# Side-chain swaps in a minibinder against a HigB family toxin

The starting design is an 89-residue minibinder modelled against a HigB family toxin from Bacteroidota, part of a type II toxin-antitoxin system. Everything said here about structure and binding rests on computational prediction, not measurement.

Target sequence: MVIITKGAIHEFVKKYPGAAGPLNDWFKKASQADWKSFASVKSTFNTVDAIGEDRYVFDIGGNNFRLIAMIHFTIRTLYIRAILTHKEYDALSRLKKLTAL

Starting design: MTREELKALLKRAAKEAKRRVRRESGGDPEAYKSLFNKYADSKDPLLAIIFHIAKADNEEYIEDDIESLLEGQFPPDLERDVRNLYRAL

Predicted structure:
Amino acid sequence: MVIITKGAIHEFVKKYPGAAGPLNDWFKKASQADWKSFASVKSTFNTVDAIGEDRYVFDIGGNNFRLIAMIHFTIRTLYIRAILTHKEYDALSRLKKLTAL
Amino acid sequence: MTREELKALLKRAAKEAKRRVRRESGGDPEAYKSLFNKYADSKDPLLAIIFHIAKADNEEYIEDDIESLLEGQFPPDLERDVRNLYRAL
Repeated sequence: MVIITKGAIHEFVKKYPGAAGPLNDWFKKASQADWKSFASVKSTFNTVDAIGEDRYVFDIGGNNFRLIAMIHFTIRTLYIRAILTHKEYDALSRLKKLTAL
Repeated sequence: MTREELKALLKRAAKEAKRRVRRESGGDPEAYKSLFNKYADSKDPLLAIIFHIAKADNEEYIEDDIESLLEGQFPPDLERDVRNLYRAL
């Protein structure tokens, strides 16, 4: 997949250096993948969840972080919309604001 | 169109997209974020690409994203579509 933007990973790692390893592992797998549907994404990352409005949430570093991405399968492009701590993710989920990211 | 000409066109389109959001937001940071997200949510894949690239705070990230697009699976009619988008911005 083409991933936009790597800059989002770089900026998050400045704030949370412990995210570097897990985000780099996620990036490598996602960039090498050729996802045609949500089922394909789930084959690569079995804990991925669809949250509506073309948005998907990935578990990063087990239960530590969440990556919210928008995916356009037709052009094999993934857009990083947010990278959050699990606490930030849970707060936004309770407020039903995840699709606003 | 050559690969280098397409890169230059994509950079110009991203700059124009950013200028458009700045104008429409009137210098309000909250309107700026909201307008970027509105355009980035487009069901038109090219609009979504351009506005996601344009969100980057520095030109190095914009250039890296454009390189990744051109190495990837960008649509066959890209030159025409990017020209039309640029003129519409």

The binder lies across several target strands and a neighbouring helix. Its second helix supplies Asp41, which forms salt bridges with target Arg55 and Arg81. Its third helix covers target Ile4, Met70, Ile75 and Tyr79, while its fourth reaches target Ile4, Thr5, Gly7, His10 and Glu11.

Each mutant is built on the running best, initially the starting design, and compared with it. Swaps are always in the binder, and target residues are identified as such.

## Mutant 1

The swaps are aspartate 41 to glutamine, tyrosine 61 to alanine and serine 68 to tryptophan. Asp41 pairs with the two target arginines, Tyr61 lies against target Gly7, His10 and Glu11, and Ser68 grazes target Val2 and Lys6.

This variant is predicted to be a much weaker binder than the running best. No reliable complex emerges. Removing both a charge pair and an aromatic contact may explain this, though the bulky tryptophan could contribute.

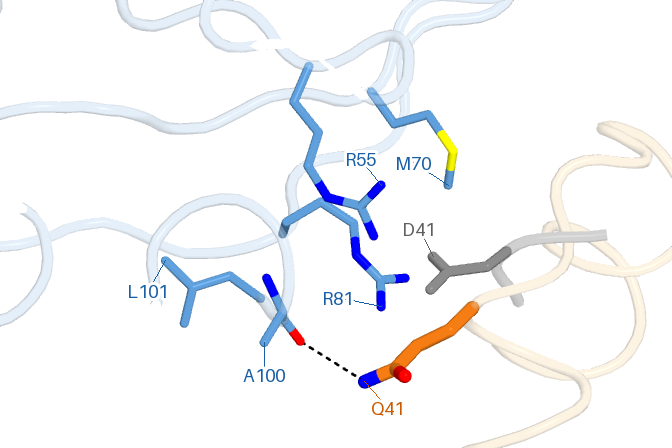
Aspartate 41 to glutamine near target Arg55 and Arg81, with the old side chain gray, the new one orange and target residues blue. Dashes in these pictures mark polar contacts in a single prediction; the description keeps to bonds found in a majority of the models.

## Mutant 2

This mutant changes proline 45 to threonine, alanine 48 to tyrosine and glutamine 73 to aspartate. Pro45 rests on target Ile75 and Gln73 on target Arg76, while Ala48 brushes target Met70, His72 and Tyr79.

Against the running best, it likely loses heavily on predicted binding. Its placement is uncertain, and one possibility is that tyrosine overfills the space around Ala48.

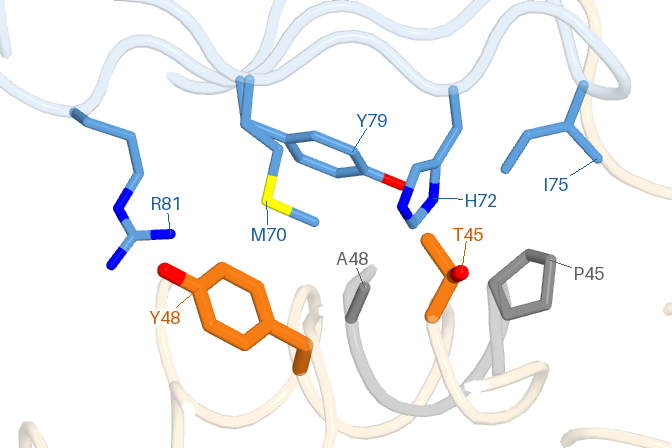
Alanine 48 to tyrosine and proline 45 to threonine, overlaid on the earlier design's pose, near target His72, Ile75 and Tyr79.

## Mutant 3

The swaps are serine 42 to tyrosine, aspartate 65 to isoleucine and glutamine 73 to serine. Ser42 skims target His72, and Gln73 meets target Arg76. Asp65 contacts target Ile4 and Thr5, hydrogen bonding to the latter.

Modelling suggests far poorer binding, with no dependable arrangement of the two proteins. Isoleucine's side chain cannot hydrogen bond to target Thr5, which may be part of the cost.

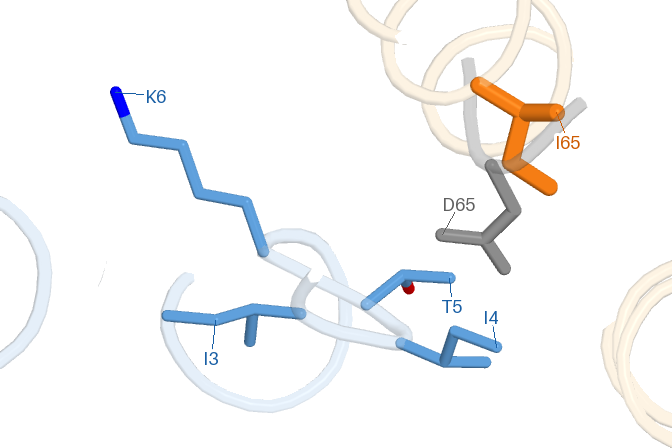
Aspartate 65 to isoleucine beside target Ile4 and Thr5.

## Mutant 4

Here the changes are alanine 40 to threonine, tyrosine 61 to leucine and aspartate 65 to serine. Ala40 lies at the fringe of target Met70 and Arg81. Tyr61 and Asp65 hydrogen bond to target Glu11 and Thr5, respectively.

The predicted direction for binding is downward. Thr40 gains a hydrogen bond to target Arg81, but Leu61 retains only target Gly7, and Ser65 touches target Thr5 without bonding. The shorter side chains probably surrender more than threonine adds.

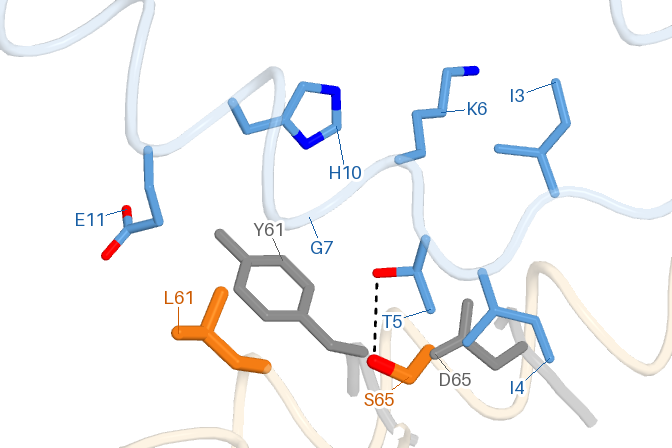
Tyrosine 61 to leucine and aspartate 65 to serine near target Thr5, Gly7, His10 and Glu11.

## Mutant 5

The swaps are histidine 52 to asparagine and glutamate 67 to aspartate. His52 sits against target Met70, Tyr79 and Arg81, whereas Glu67 has no lasting target contact.

This variant is predicted to be a stronger binder and becomes the running best. Asn52 keeps only target Tyr79, Asp67 stays off the interface, and binder Asp57 now approaches the similarly charged target Glu11. These contacts do not explain the gain.

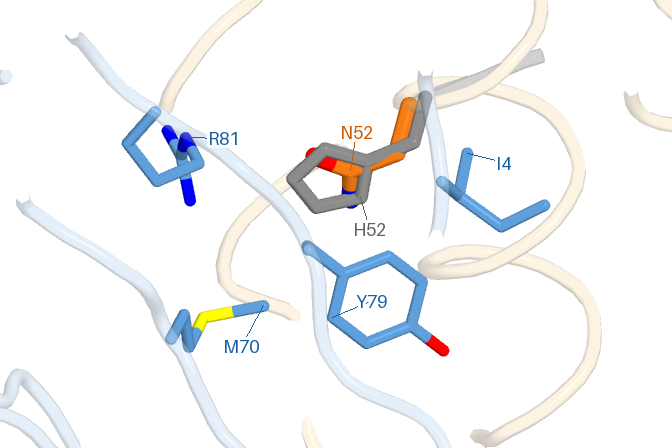
Histidine 52 to asparagine among target Met70, Tyr79 and Arg81.

## Mutant 6

This mutant changes proline 45 to glycine, aspartate 57 to asparagine and leucine 69 to lysine. Pro45 covers target Ile75, Asp57 is near target Glu11, and Leu69 now rests on target Val2.

Against the running best, it likely loses in predicted affinity. Gly45 and Lys69 make no stable contact, and Asn57 just reaches target Thr5. The binder shifts, separating Ile49 from target Ile75 and Tyr61 from target Glu11. Lost nonpolar packing plausibly outweighs any relief of repulsion.

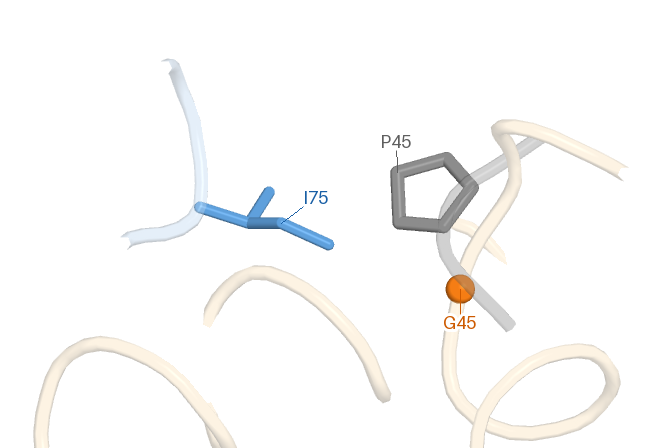
Proline 45 to glycine beside target Ile75.

## Mutant 7

The swaps are lysine 55 to arginine, tyrosine 61 to valine and leucine 69 to asparagine. Lys55 is near the likewise positive target Arg81, Tyr61 covers the target helix, and Leu69 meets target Val2.

The calculation suggests much poorer binding and yields no trustworthy complex. Valine lacks tyrosine's reach and asparagine lacks leucine's nonpolar surface, so the fourth helix may lose its hold.

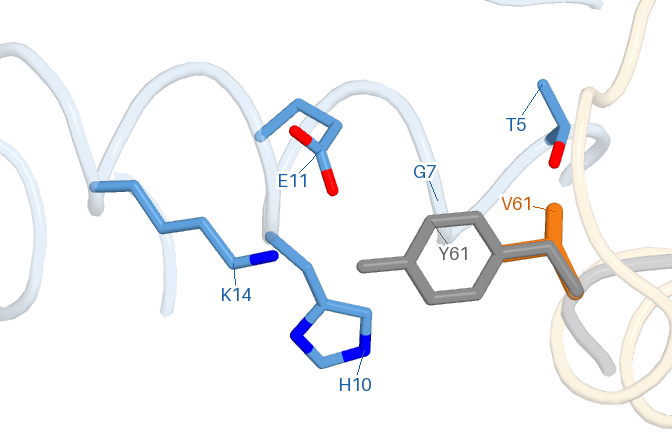
Tyrosine 61 to valine, overlaid on the earlier design's pose, near target Gly7, His10 and Glu11.

## Mutant 8

The changes are phenylalanine 36 to leucine, isoleucine 53 to methionine and phenylalanine 74 to aspartate. Only Ile53 has a persistent target contact, with Ile4.

Predicted binding moves upward, and the running best takes all three swaps. Met53 still meets target Ile4, the other two remain off the interface, and binder Asn37 gains a backbone hydrogen bond with target Arg81. Flexible methionine may suit this nonpolar spot, but its contribution is not isolated.

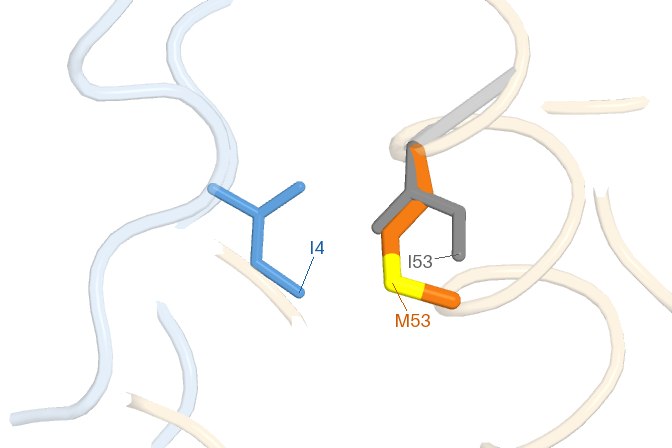
Isoleucine 53 to methionine against target Ile4.

## Mutant 9

The swaps are aspartate 41 to lysine and alanine 56 to leucine. Asp41 bridges target Arg55 and Arg81, and Ala56 lightly touches target Thr5.

This variant is expected to be a far weaker binder than the running best. Leu56 packs against target Thr5, Gly7 and Ala8, but Lys41 puts a positive charge against target Arg55. Trading two salt bridges for repulsion is the likeliest cause.

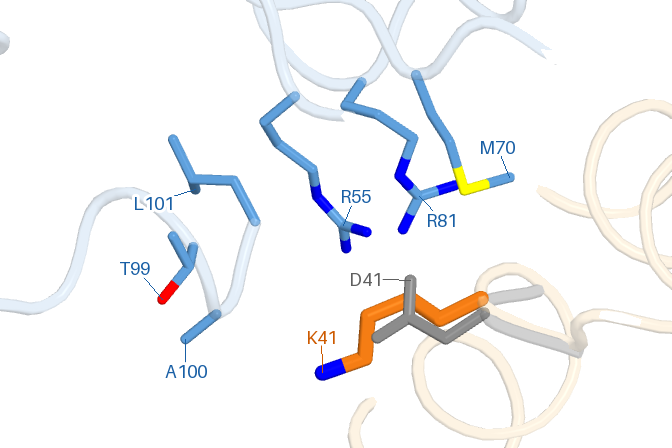
Aspartate 41 to lysine near target Arg55 and Arg81.

## Mutant 10

This mutant changes aspartate 41 to glutamine, proline 45 to phenylalanine and alanine 48 to valine. The original residues engage the target's arginine pair, Ile75 and Tyr79, respectively.

Against the running best, it likely loses by a wide margin in predicted binding. The model cannot place it with confidence. Neutral glutamine forms no salt bridges, and the two larger side chains may crowd the target's surface.

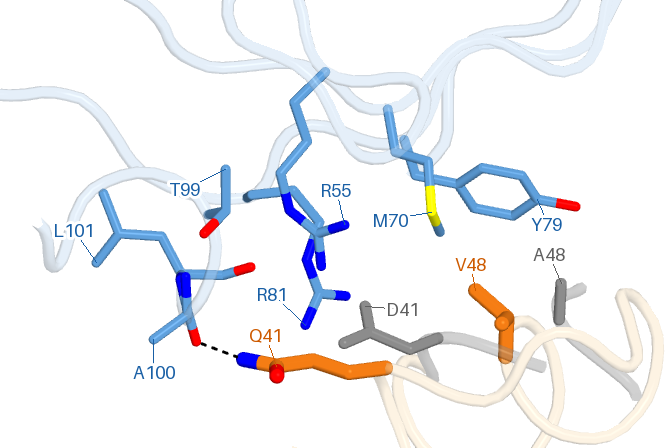
Aspartate 41 to glutamine and alanine 48 to valine near target Arg55, Tyr79 and Arg81.

## Mutant 11

The swaps are alanine 48 to arginine, aspartate 57 to arginine and leucine 69 to alanine. These positions touch target Tyr79, Glu11 and Val2, respectively.

Modelling suggests far poorer binding, without a well-defined complex. Arg57 could in principle pair with target Glu11, but crowding at position 48 or lost packing at position 69 may dominate.

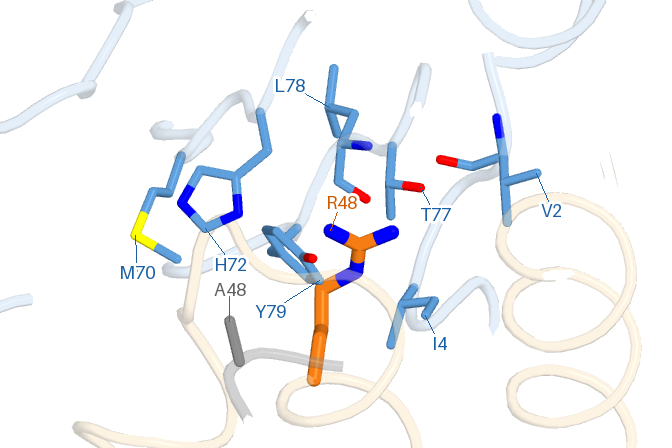
Alanine 48 to arginine, overlaid on the earlier design's pose, near target Met70, His72 and Tyr79.

## Mutant 12

The changes are aspartate 57 to arginine, aspartate 65 to proline and leucine 69 to aspartate. Asp57 adjoins target Glu11, Asp65 bonds to target Thr5, and Leu69 covers target Val2.

The predicted direction for binding is sharply downward, and no convincing placement is found. Proline may distort the fourth helix, while aspartate is a poor partner for a nonpolar valine.

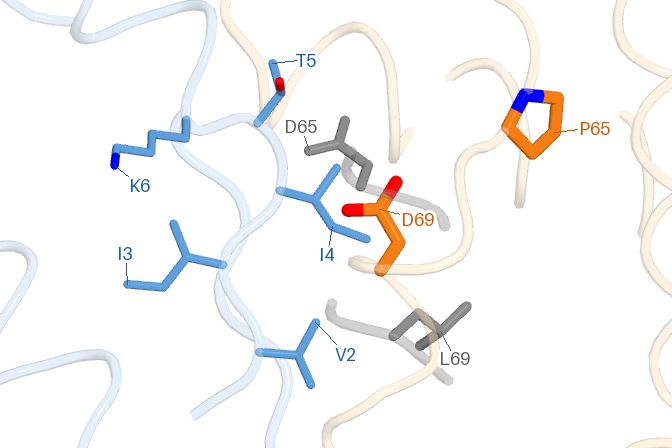
Aspartate 65 to proline and leucine 69 to aspartate, overlaid on the earlier design's pose, near target Val2, Ile4 and Thr5.

## Mutant 13

The swaps are aspartate 65 to isoleucine and glycine 72 to alanine. Asp65 contacts target Ile4 and Thr5, and Gly72 grazes target Val2.

This variant is predicted to be a much weaker binder, with no reliable position on the target. It shares Ile65 with mutant 3, which casts suspicion on that swap, although the added methyl at position 72 could also interfere.

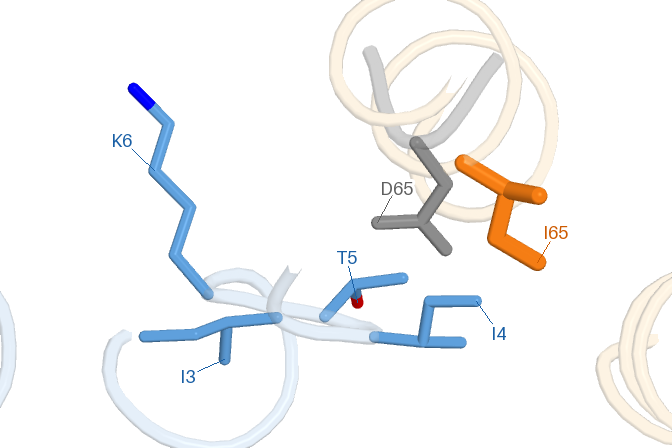
Aspartate 65 to isoleucine next to target Ile4, Thr5 and Lys6.

## Mutant 14

This mutant changes lysine 55 to aspartate and tyrosine 61 to aspartate. Lys55 is near target Arg81, and Tyr61 spans target Gly7, His10 and Glu11.

Against the running best, it likely loses heavily on computed binding. Asp55 forms no salt bridge or other lasting contact, and Asp61 only skims target Thr5 and Gly7. Aspartate appears too short for either site.

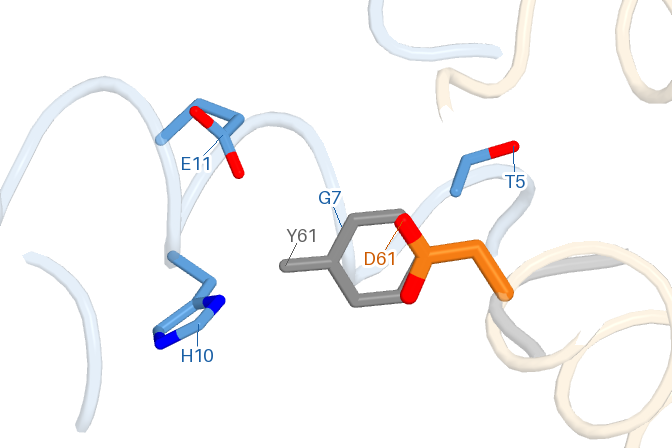
Tyrosine 61 to aspartate near target Gly7, His10 and Glu11.

## Mutant 15

The swaps are leucine 47 to valine and glutamine 73 to tyrosine. Leu47 is off the interface, while Gln73 now hydrogen bonds to the backbone of target Ile75.

The calculation suggests better binding, and this mutant becomes the running best. Tyr73 packs against target Ile75, Val47 makes no steady contact, and binder Asn37 trades its bond with target Arg81 for one to the backbone of target Ala100. The ring's nonpolar surface may account for the gain, though the swaps are not separated.

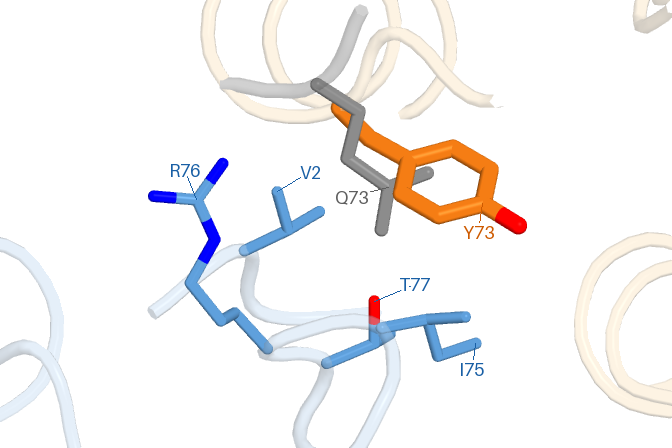
Glutamine 73 to tyrosine near target Val2, Ile75 and Arg76.

## Mutant 16

The changes are leucine 35 to isoleucine, leucine 46 to isoleucine and lysine 55 to arginine. Neither leucine steadily contacts the target, and Lys55 lies near target Arg81.

Predicted binding moves upward, so all three swaps enter the running best. The isoleucines stay off the interface, while binder Arg55 packs against target Arg81 and hydrogen bonds to its backbone. These contacts may outweigh the like charges, the loss of binder Ile49's contact with target Ile4, and binder Asp41's new proximity to target Glu53. Mutant 7 also carries this arginine, but alongside swaps at Tyr61 and Leu69 that probably mask any benefit.

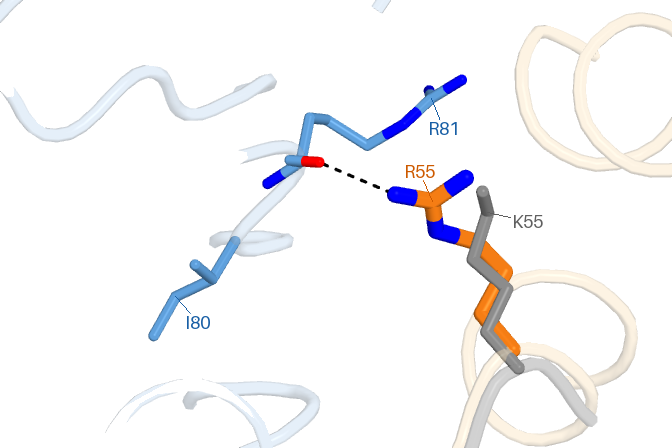
Lysine 55 to arginine beside target Ile80 and Arg81.

## Mutant 17

The swaps are arginine 55 to tryptophan and tyrosine 61 to asparagine. Binder Arg55 bonds to the backbone of target Arg81, and Tyr61 bonds to target Glu11.

This variant is expected to be a far weaker binder than the running best. Trp55 merely brushes target Thr5 and Arg81, and Asn61 keeps only target Gly7. Losing both hydrogen bonds and their surrounding packing is the probable reason.

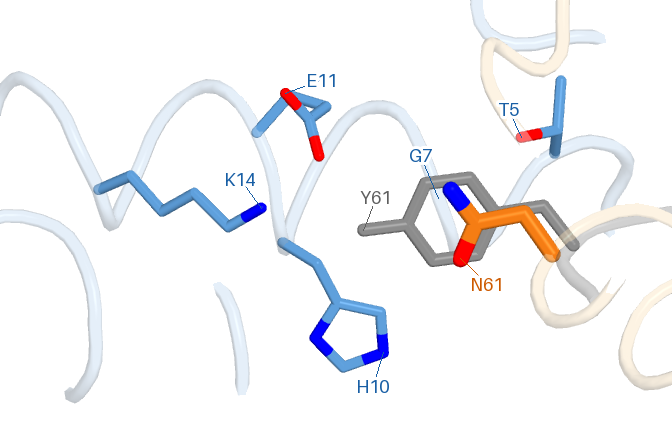
Tyrosine 61 to asparagine near target Gly7, His10 and Glu11.

## Mutant 18

This mutant changes proline 45 to serine and aspartate 65 to tyrosine. Pro45 lies on target Ile75, and Asp65 on target Ile4 and Thr5.

Against the running best, it likely loses badly in predicted affinity, and the complex is poorly defined. Serine offers little nonpolar surface, and tyrosine may be too large for a site where only small polar residues have held the binder in place.

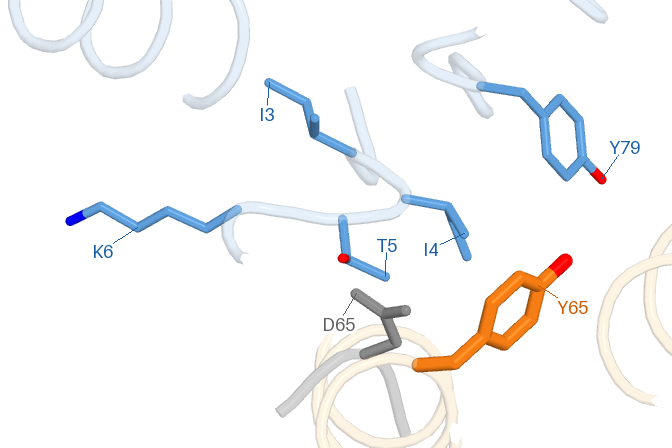
Aspartate 65 to tyrosine near target Ile4, Thr5 and Tyr79.

## Mutant 19

The swaps are alanine 48 to threonine and tyrosine 73 to asparagine. Ala48 grazes target His72 and Tyr79, while Tyr73 now packs against target Val2, Ile75 and Arg76.

Modelling suggests much poorer binding. Thr48 meets target Tyr79, but Asn73 has no lasting contact, and binder Asp41 loses its salt bridge to target Arg81. The missing ring and a disturbed fit around position 48 could both contribute.

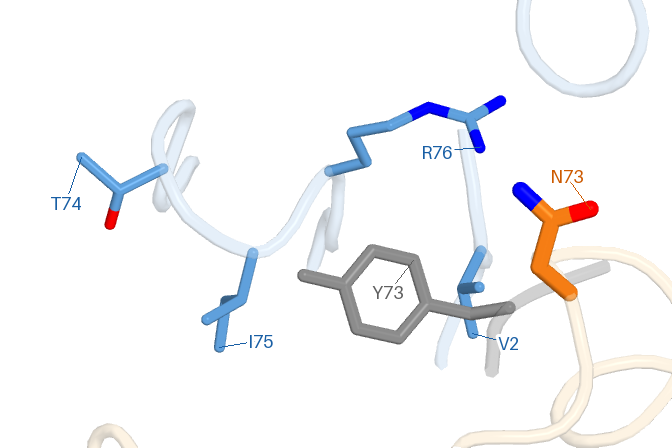
Tyrosine 73 to asparagine near target Val2, Ile75 and Arg76.

## What the predictions favor

The best design is mutant 16, which also carries the swaps of mutants 5, 8 and 15. Its modelled interface is confident, and its predicted binding is far better than that of the start.

Final design: MTREELKALLKRAAKEAKRRVRRESGGDPEAYKSILNKYADSKDPIVAIIFNMARADNEEYIEDDIDSLLEGYDPPDLERDVRNLYRAL

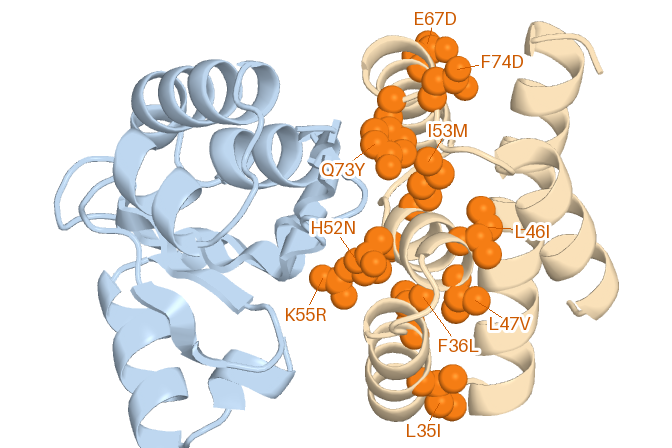
The final complex, with the target pale blue, the binder pale orange and side chains that differ from the start as orange spheres.

Because every mutant combines swaps, preferences at single positions are inferences. The predictions favor three polar anchors in the binder: negative Asp41 against target Arg55 and Arg81, aromatic Tyr61 across target Gly7 and His10 with a hydrogen bond to Glu11, and compact Asp65 bonded to target Thr5. Binder Arg55 appears useful for reaching the backbone of target Arg81, despite their shared charge.

Around these anchors, the predictions favor nonpolar packing by binder Pro45, Ile49, Met53, Leu69 and Tyr73 over target Val2, Ile4, Ile75 and Tyr79. Position 48 seems best kept as small as alanine, and asparagine suffices at position 52.

The changes to avoid are neutralizing or reversing the charge at 41, shortening 61, enlarging 48, placing bulk or proline at 65, replacing Pro45, and putting small or polar residues at 69 or short polar ones at 73.